A nanobody against a rhodanese-like protein from Bacillota

The surface this nanobody covered was a helical patch on a rhodanese-like domain-containing protein from Bacillota, where hydrophobic side chains lay between acidic residues and an arginine. Nothing was tested at the bench: all structures and effects on binding were computed.

Target sequence: MNYEVTIEQVLQLSNAIIIDIRSKYKYSLGHIPGAKHVLVDDLLDEPAEHLNYNDTYYLYCEYGAISNRVATTLSRLGYHTYSVKDGYYAYLEHESMI

Starting nanobody: QVQLVETGGGLVQAGGSLRLSCAASGRTIRHYSIAWFRQAPGTEREFVALISWRGSTKYADSVKGRFVISRDNDKNMAYLQMNSLKSEDTAIYYCGAILLADSIDTYPPENYDYWGQGTQVTVSS

In silico complex, binder last:
């Protein structure tokens, strides 16, 4: 099962819940607008503290591999989680074309 | 985010033992599978052993029965106990970390998220 979406798909959504699972330092240097920061360990240790089963979440890391594994793991627990393909790097490339 | 440092390498006589340590910092390893790979001059990194984030273990056939991998998540450490060492075990040993993986995707070294700088093990005959 593929739990991947493109950056373009996410940016077209008016009410997307976006989660940055990179370090707090990288988040402070720049992040996808509106993204919340949740450390990957906190998200994996206590998903119910951060996620509701009724909402859909779009997770990203720097390049997409970590968030793909995290989104897949959380989806197997019943959450609606997707990974942004190519992560924050894809966002930066998207912005450079504008 | 995760920094890995290997220690415990050195020179040892054939038949001897060494214990390698992989110390992690920056983030807990509790959700990471930890593996040891080794590389002799002129070769590619070779899988040696893995302990998954859930605690299961896998070994290369060449080390099975001689090496024991373990972890201590509270200390953020992984270990490789190497017994009955042979000259062909001579290599630089690297620990690697990969998030949430514990199957066939743990064998290619390019799938790992973090690597240490390595520690030399030399087995003299």
């Amino acid at each position: 099962m593929n739990y991947e979406v493109t950056i373009e798909q996410v940016l077209q959504l008016s009410n997307a819940i976006i989660i940055d699972i990179r370090s707090k330092y990288k988040y402070s240097l720049g992040h996808i607008p509106g993204a919340k920061h949740v450390l990957v360990d906190d998200l994996l240790d206590e998903p119910a503290e951060h996620l509701n089963y009724n909402d859909t979440y779009y997770l990203y890391c720097e390049y997409g591999a970590i968030s793909n594994r995290v989104a897949t793991t959380l989806s197997r627990l019943g959450y609606h989680t997707y990974s942004v393909k190519d992560g924050y790097y894809a966002y930066l490339e998207h912005e450079s074309m504008i | 985010q995760v920094q890995l440092v290997e220690t415990g390498g050195g020179l040892v006589q054939a038949g001897g033992s060494l214990r390698l340590s992989c110390a992690a910092s920056g983030r807990t390893i509790r959700h990471y599978s930890i593996a040891w790979f080794r590389q002799a001059p002129g070769t590619e990194r070779e899988f040696v052993a893995l302990i998954s984030w859930r605690g299961s273990t896998k070994y290369a056939d060449s080390v099975k029965g001689r090496f024991v991998i373990s972890r201590d998540n509270d200390k953020n450490m992984a270990y490789l106990q190497m017994n009955s060492l042979k000259s062909e075990d001579t290599a630089i040993y690297y620990c690697g970390a990969i998030l949430l993986a514990d199957s066939i995707d743990t064998y290619p070294p390019e799938n790992y998220d973090y690597w240490g700088q390595g520690t030399q093990v030399t087995v003299s005959s």

Residues are numbered sequentially along each chain, not by an antibody scheme. Initially, the binder's CDR1 loop met the target's Asp41, Leu44 and Asp45, with binder Arg30 forming a salt bridge to Asp45. CDR3 covered the target's Leu44, Ile66, Arg69, Val70 and Thr73. Each variant was built on and compared with the incumbent, the best design so far. Changed residues are always the binder's.

Variant 1. Arg27Leu in CDR1 was paired with Leu99Ala in CDR3. Arg27 had grazed target Ser23, Val40 and Asp41, while Leu99 had rested on target Ile66 and made a backbone hydrogen bond to Arg69. The pair was predicted to bind worse. The model could not place it reliably, so its contacts were unknown, but alanine may have been too short to cover Ile66.

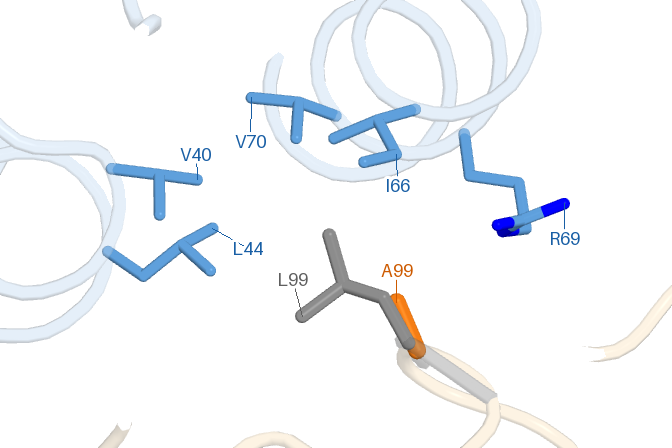
Leu99Ala laid onto the earlier pose near target Ile66 and Arg69, with the old side chain gray, the new one orange and target residues blue. Throughout, dashed lines are the polar contacts of just the one model drawn; the description keeps to bonds found in a majority of the models.

Variant 2. His31Gln and Leu100Ile altered both loops. His31 had hydrogen-bonded to target Asp41 and Asp45 and packed against Asp41 and Leu44. Leu100 had nestled among target Leu44, Arg69, Val70 and Thr73. The result was a predicted loss, with no dependable pose. Glutamine lacks histidine's ring and isoleucine branches nearer the backbone than leucine, so either could have spoiled the fit.

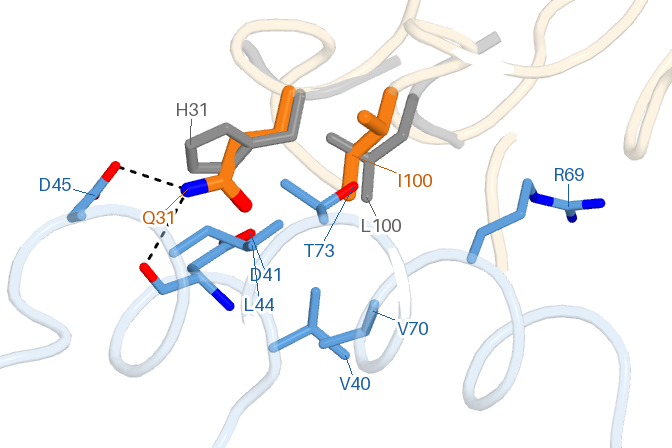
Leu100Ile and His31Gln with target Asp41, Leu44, Asp45 and Val70.

Variant 3. Thr106Ile and Asn111Gly replaced CDR3 residues that had no lasting contact with the target. Together they were computed to be unfavorable, and the binder's position became uncertain. Contacts did not explain this, though the loop's shape may have suffered.

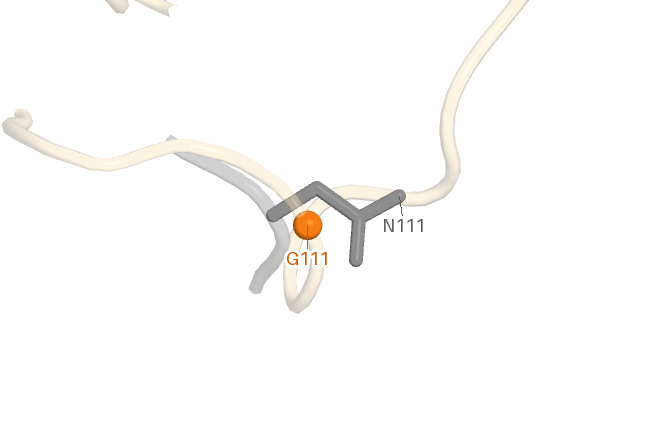
Asn111Gly, with no target residue close enough to draw.

Variant 4. Ile98Leu changed a CDR3 residue that brushed target Arg69, and Leu100Tyr changed the leucine lying between target Leu44 and Val70. This variant was predicted to diminish binding. No trustworthy pose emerged, but tyrosine's ring and hydroxyl may have been too bulky and polar for the leucine's site.

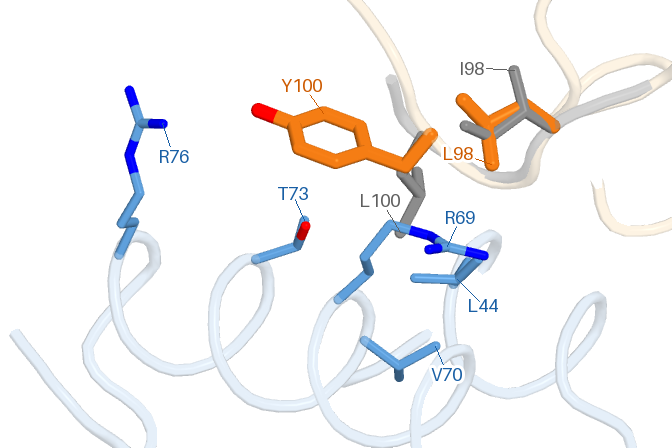
Leu100Tyr and Ile98Leu laid onto the earlier pose near target Leu44, Arg69, Val70 and Thr73.

Variant 5. Thr28Tyr enlarged a CDR1 residue that had only skimmed target Asp41. The change was predicted to be deleterious. With the binding geometry unresolved, crowding at the interface edge or a distorted loop remained only guesses.

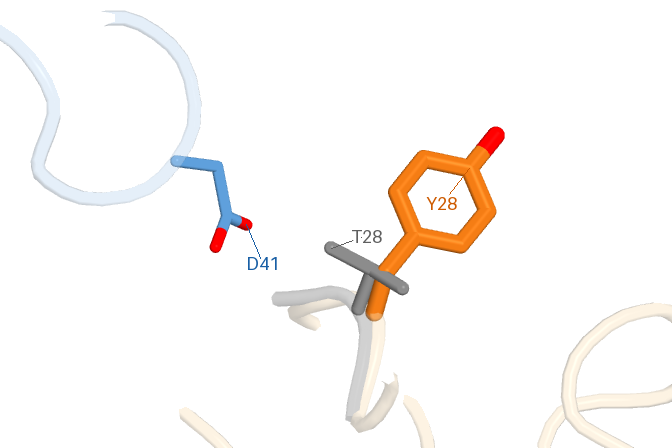
Thr28Tyr beside target Asp41.

Variant 6. Thr57Ile in CDR2 came with Ser103Gly in CDR3, and neither original residue had touched the target consistently. The combination was predicted to be neutral, so the incumbent stayed. The replacements also made no stable contact, which probably explained the tolerance.

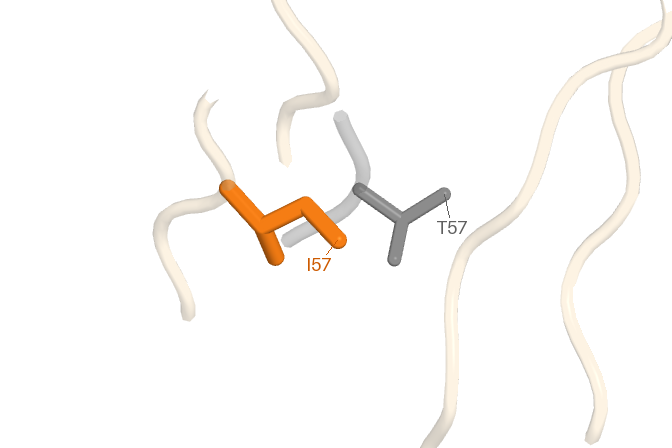
Thr57Ile, with no target residue within drawing range.

Variant 7. Arg27Lys and Leu100Lys put lysines at the light contact near target Asp41 and in the hydrophobic site by target Leu44 and Val70. Binding was predicted to be worse, and the complex could not be modelled with confidence. Position 27 kept its charge, so the cost of burying a new charge at position 100 seemed the likelier cause.

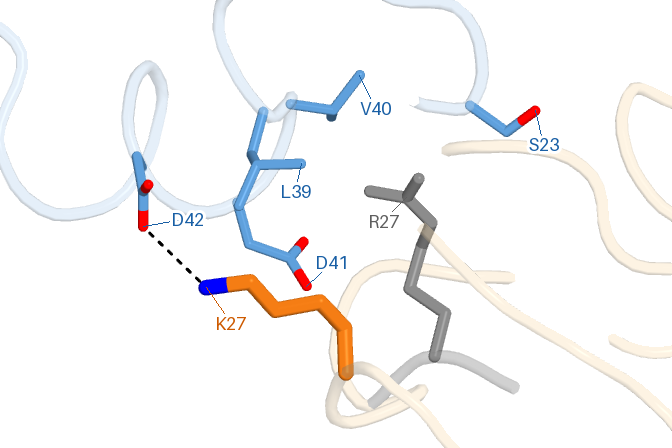
Arg27Lys near target Ser23, Val40, Asp41 and Asp42.

Variant 8. Leu99Ile and Asp113Val changed CDR3 residues that both leaned on target Ile66. Leu99 also bonded to target Arg69 through a backbone hydrogen bond, and Asp113 did so through a salt bridge. A predicted loss followed, without a reliable pose. Valine cannot form that salt bridge, a plausible cause, although the pair did not separate the two changes.

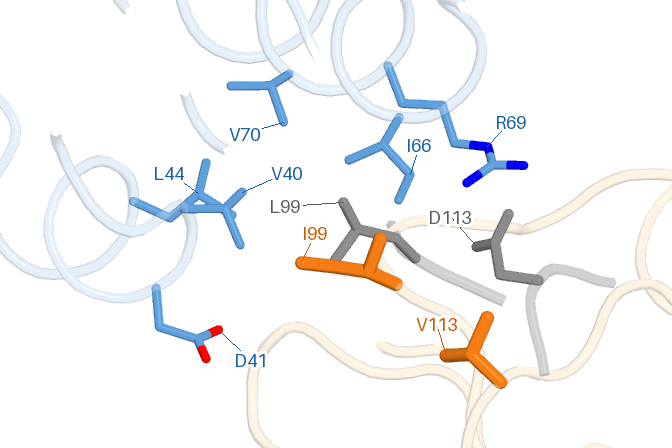
Leu99Ile and Asp113Val with target Ile66, Arg69 and Val70.

Variant 9. Asp113Asn swapped the acid paired with target Arg69 for an amide of nearly the same shape. This was computed to be unfavorable, and the binder found no well-defined position. Since the change stood alone and preserved size, it suggested that the negative charge itself mattered.

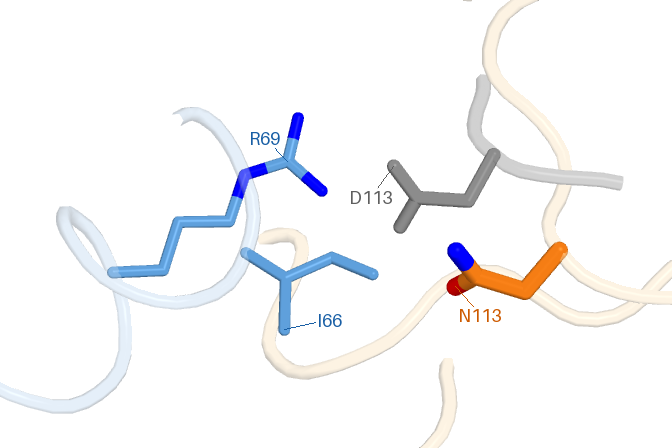
Asp113Asn beside target Ile66 and Arg69.

Variant 10. Arg27Ala trimmed the arginine that grazed target Ser23, Val40 and Asp41, while His31Tyr replaced the histidine bonded to target Asp41 and Asp45. The pair was predicted to be neutral and was not kept. Ala27 just reached Asp41. Tyr31 packed against Leu44 and Asp45 and hydrogen-bonded to Asp45 and the Leu44 backbone, while binder Leu99 gained contact with target Val40. Another ring able to donate a hydrogen bond could apparently stand in for histidine.

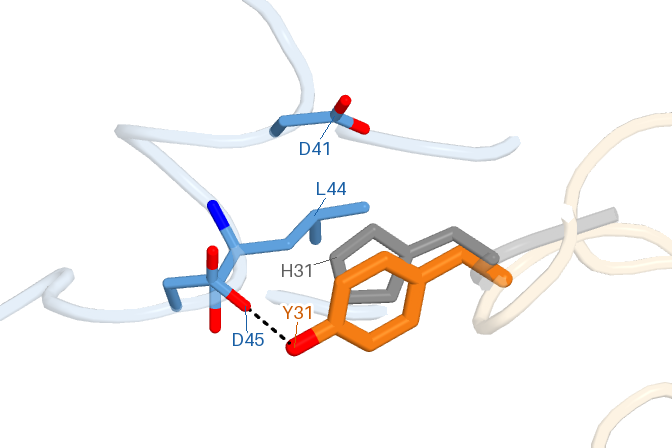
His31Tyr among target Asp41, Leu44 and Asp45.

Variant 11. His31Gly removed the side chain that bridged target Asp41 and Asp45, and Ile98Val shortened the residue brushing target Arg69. The variant was predicted to bind worse. Its pose was uncertain, but glycine could supply neither the ring's packing nor its hydrogen bonds, making it the likelier cause.

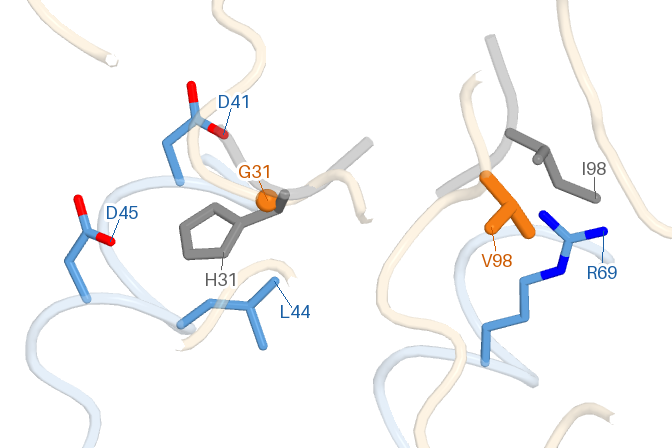
His31Gly and Ile98Val with target Asp41, Leu44, Asp45 and Arg69.

Variant 12. His31Lys alone replaced the ring that lay against target Leu44 and bonded to both aspartates. It was predicted to be deleterious, leaving no credible pose. Positive charge was evidently not enough, even beside acids. The site seemed to prefer a rigid polar ring, as in histidine or tyrosine.

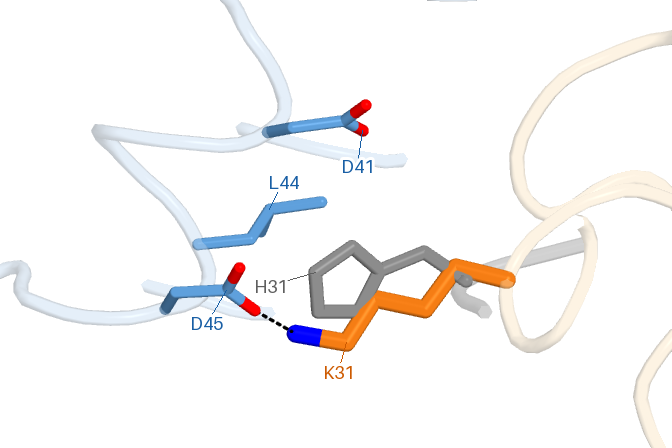
His31Lys near target Asp41, Leu44 and Asp45.

Variant 13. Tyr32Asp put an acid at a CDR1 position with no persistent target contact. It was predicted to boost binding and became the incumbent. Asp32 made no stable contact either, and binder Leu99 lost its packing on target Ile66. The contacts did not account for the gain, which may have come from altered loop shape.

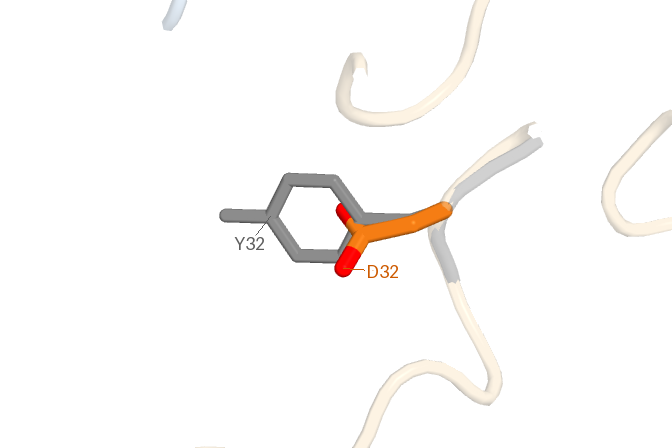
Tyr32Asp, with no target residue near enough to show.

Variant 14. Leu99Ile and Ala101Gly were made in CDR3. Leu99 now had only its backbone hydrogen bond to target Arg69, which Ala101 touched lightly. The pair was predicted to be beneficial, and both changes were carried forward. Ile99 kept the hydrogen bond and restored packing on target Ile66, while Gly101 still skimmed Arg69. That packing may have helped, as may glycine's flexibility. Leu99Ile had been part of a predicted loss in variant 8, but alongside Asp113Val and without Asp32.

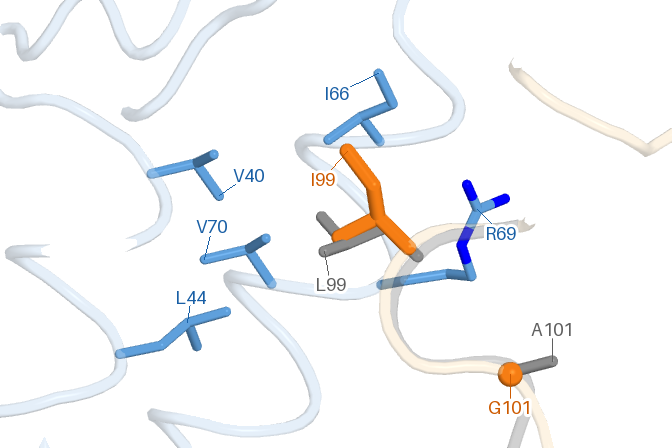
Leu99Ile and Ala101Gly with target Val40, Ile66 and Arg69.

Variant 15. Ser103Gly and Ile104Glu altered CDR3 residues that had no sustained contact with the target. They gave a predicted gain and joined the incumbent. Neither new residue held a contact, so the interface offered no direct explanation. Ser103Gly had been in a neutral pair earlier, hinting at a role for the glutamate, but no variant isolated it.

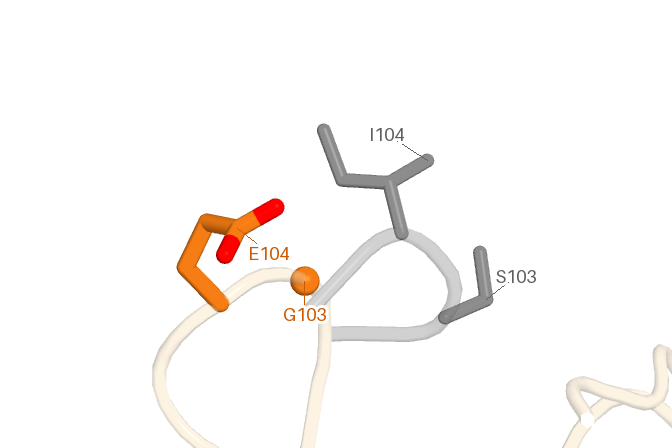
Ser103Gly and Ile104Glu, with the old binder laid onto the new pose and no target residue close enough to draw.

Variant 16. Ile98Gln and Leu100Phe replaced an isoleucine that by now packed on target Arg69 and the leucine seated among target Leu44, Arg69, Val70 and Thr73. The variant was predicted to bind far worse. Gln98 only grazed Arg69. Phe100 kept Leu44 and Val70 but traded Arg69 and Thr73 for Val40 and Ile66. The ring probably did not fit the leucine's site, though weaker packing at position 98 may have shared the blame.

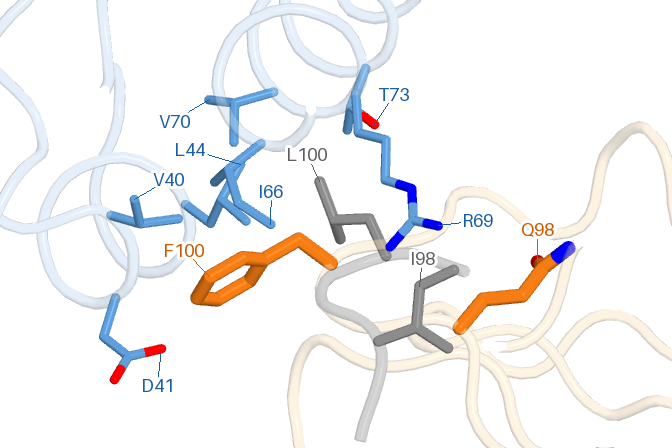
Leu100Phe and Ile98Gln with target Val40, Leu44, Ile66, Arg69, Val70 and Thr73.

The best design was variant 15, carrying Tyr32Asp, Leu99Ile, Ala101Gly, Ser103Gly and Ile104Glu. It was predicted to bind far better than the starting nanobody, with moderate confidence in the modelled interface.

Final nanobody: QVQLVETGGGLVQAGGSLRLSCAASGRTIRHDSIAWFRQAPGTEREFVALISWRGSTKYADSVKGRFVISRDNDKNMAYLQMNSLKSEDTAIYYCGAIILGDGEDTYPPENYDYWGQGTQVTVSS

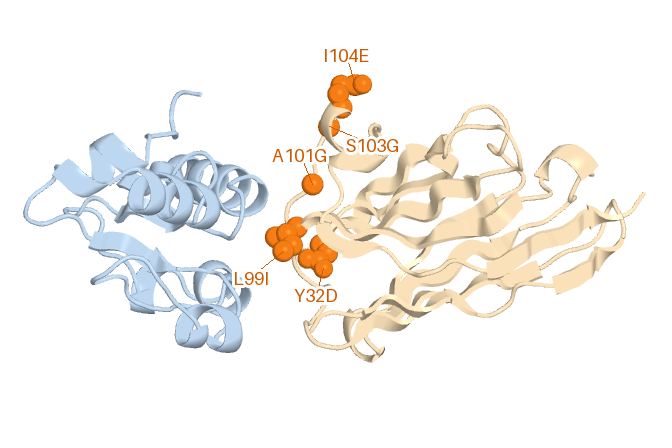
The final complex, with the target pale blue, the binder pale orange and side chains that differ from the start as orange spheres.

Against this target, the predictions favored a binder that matched charge at the edges and shape in the middle. On the acidic side, binder Arg27 and Arg30 ended in salt bridges with target Asp41 and Asp45, respectively, although Arg27 seemed replaceable. Binder position 31 suited a hydrogen-bonding ring, histidine or possibly tyrosine. In the middle, the predictions favored leucine at binder position 100 against target Leu44, Arg69, Val70 and Thr73, with Ile99 on target Ile66 and Ile98 on target Arg69. That arginine also called for a negative charge at binder position 113.

The predictions argued against neutralizing Asp113, placing lysine at 31 or tyrosine at 28. Every replacement of Leu100, whether β-branched, aromatic or charged, also accompanied a predicted loss, though always with a second change. The favored variants kept these anchors and adjusted the loops around them, often at positions with little or no target contact.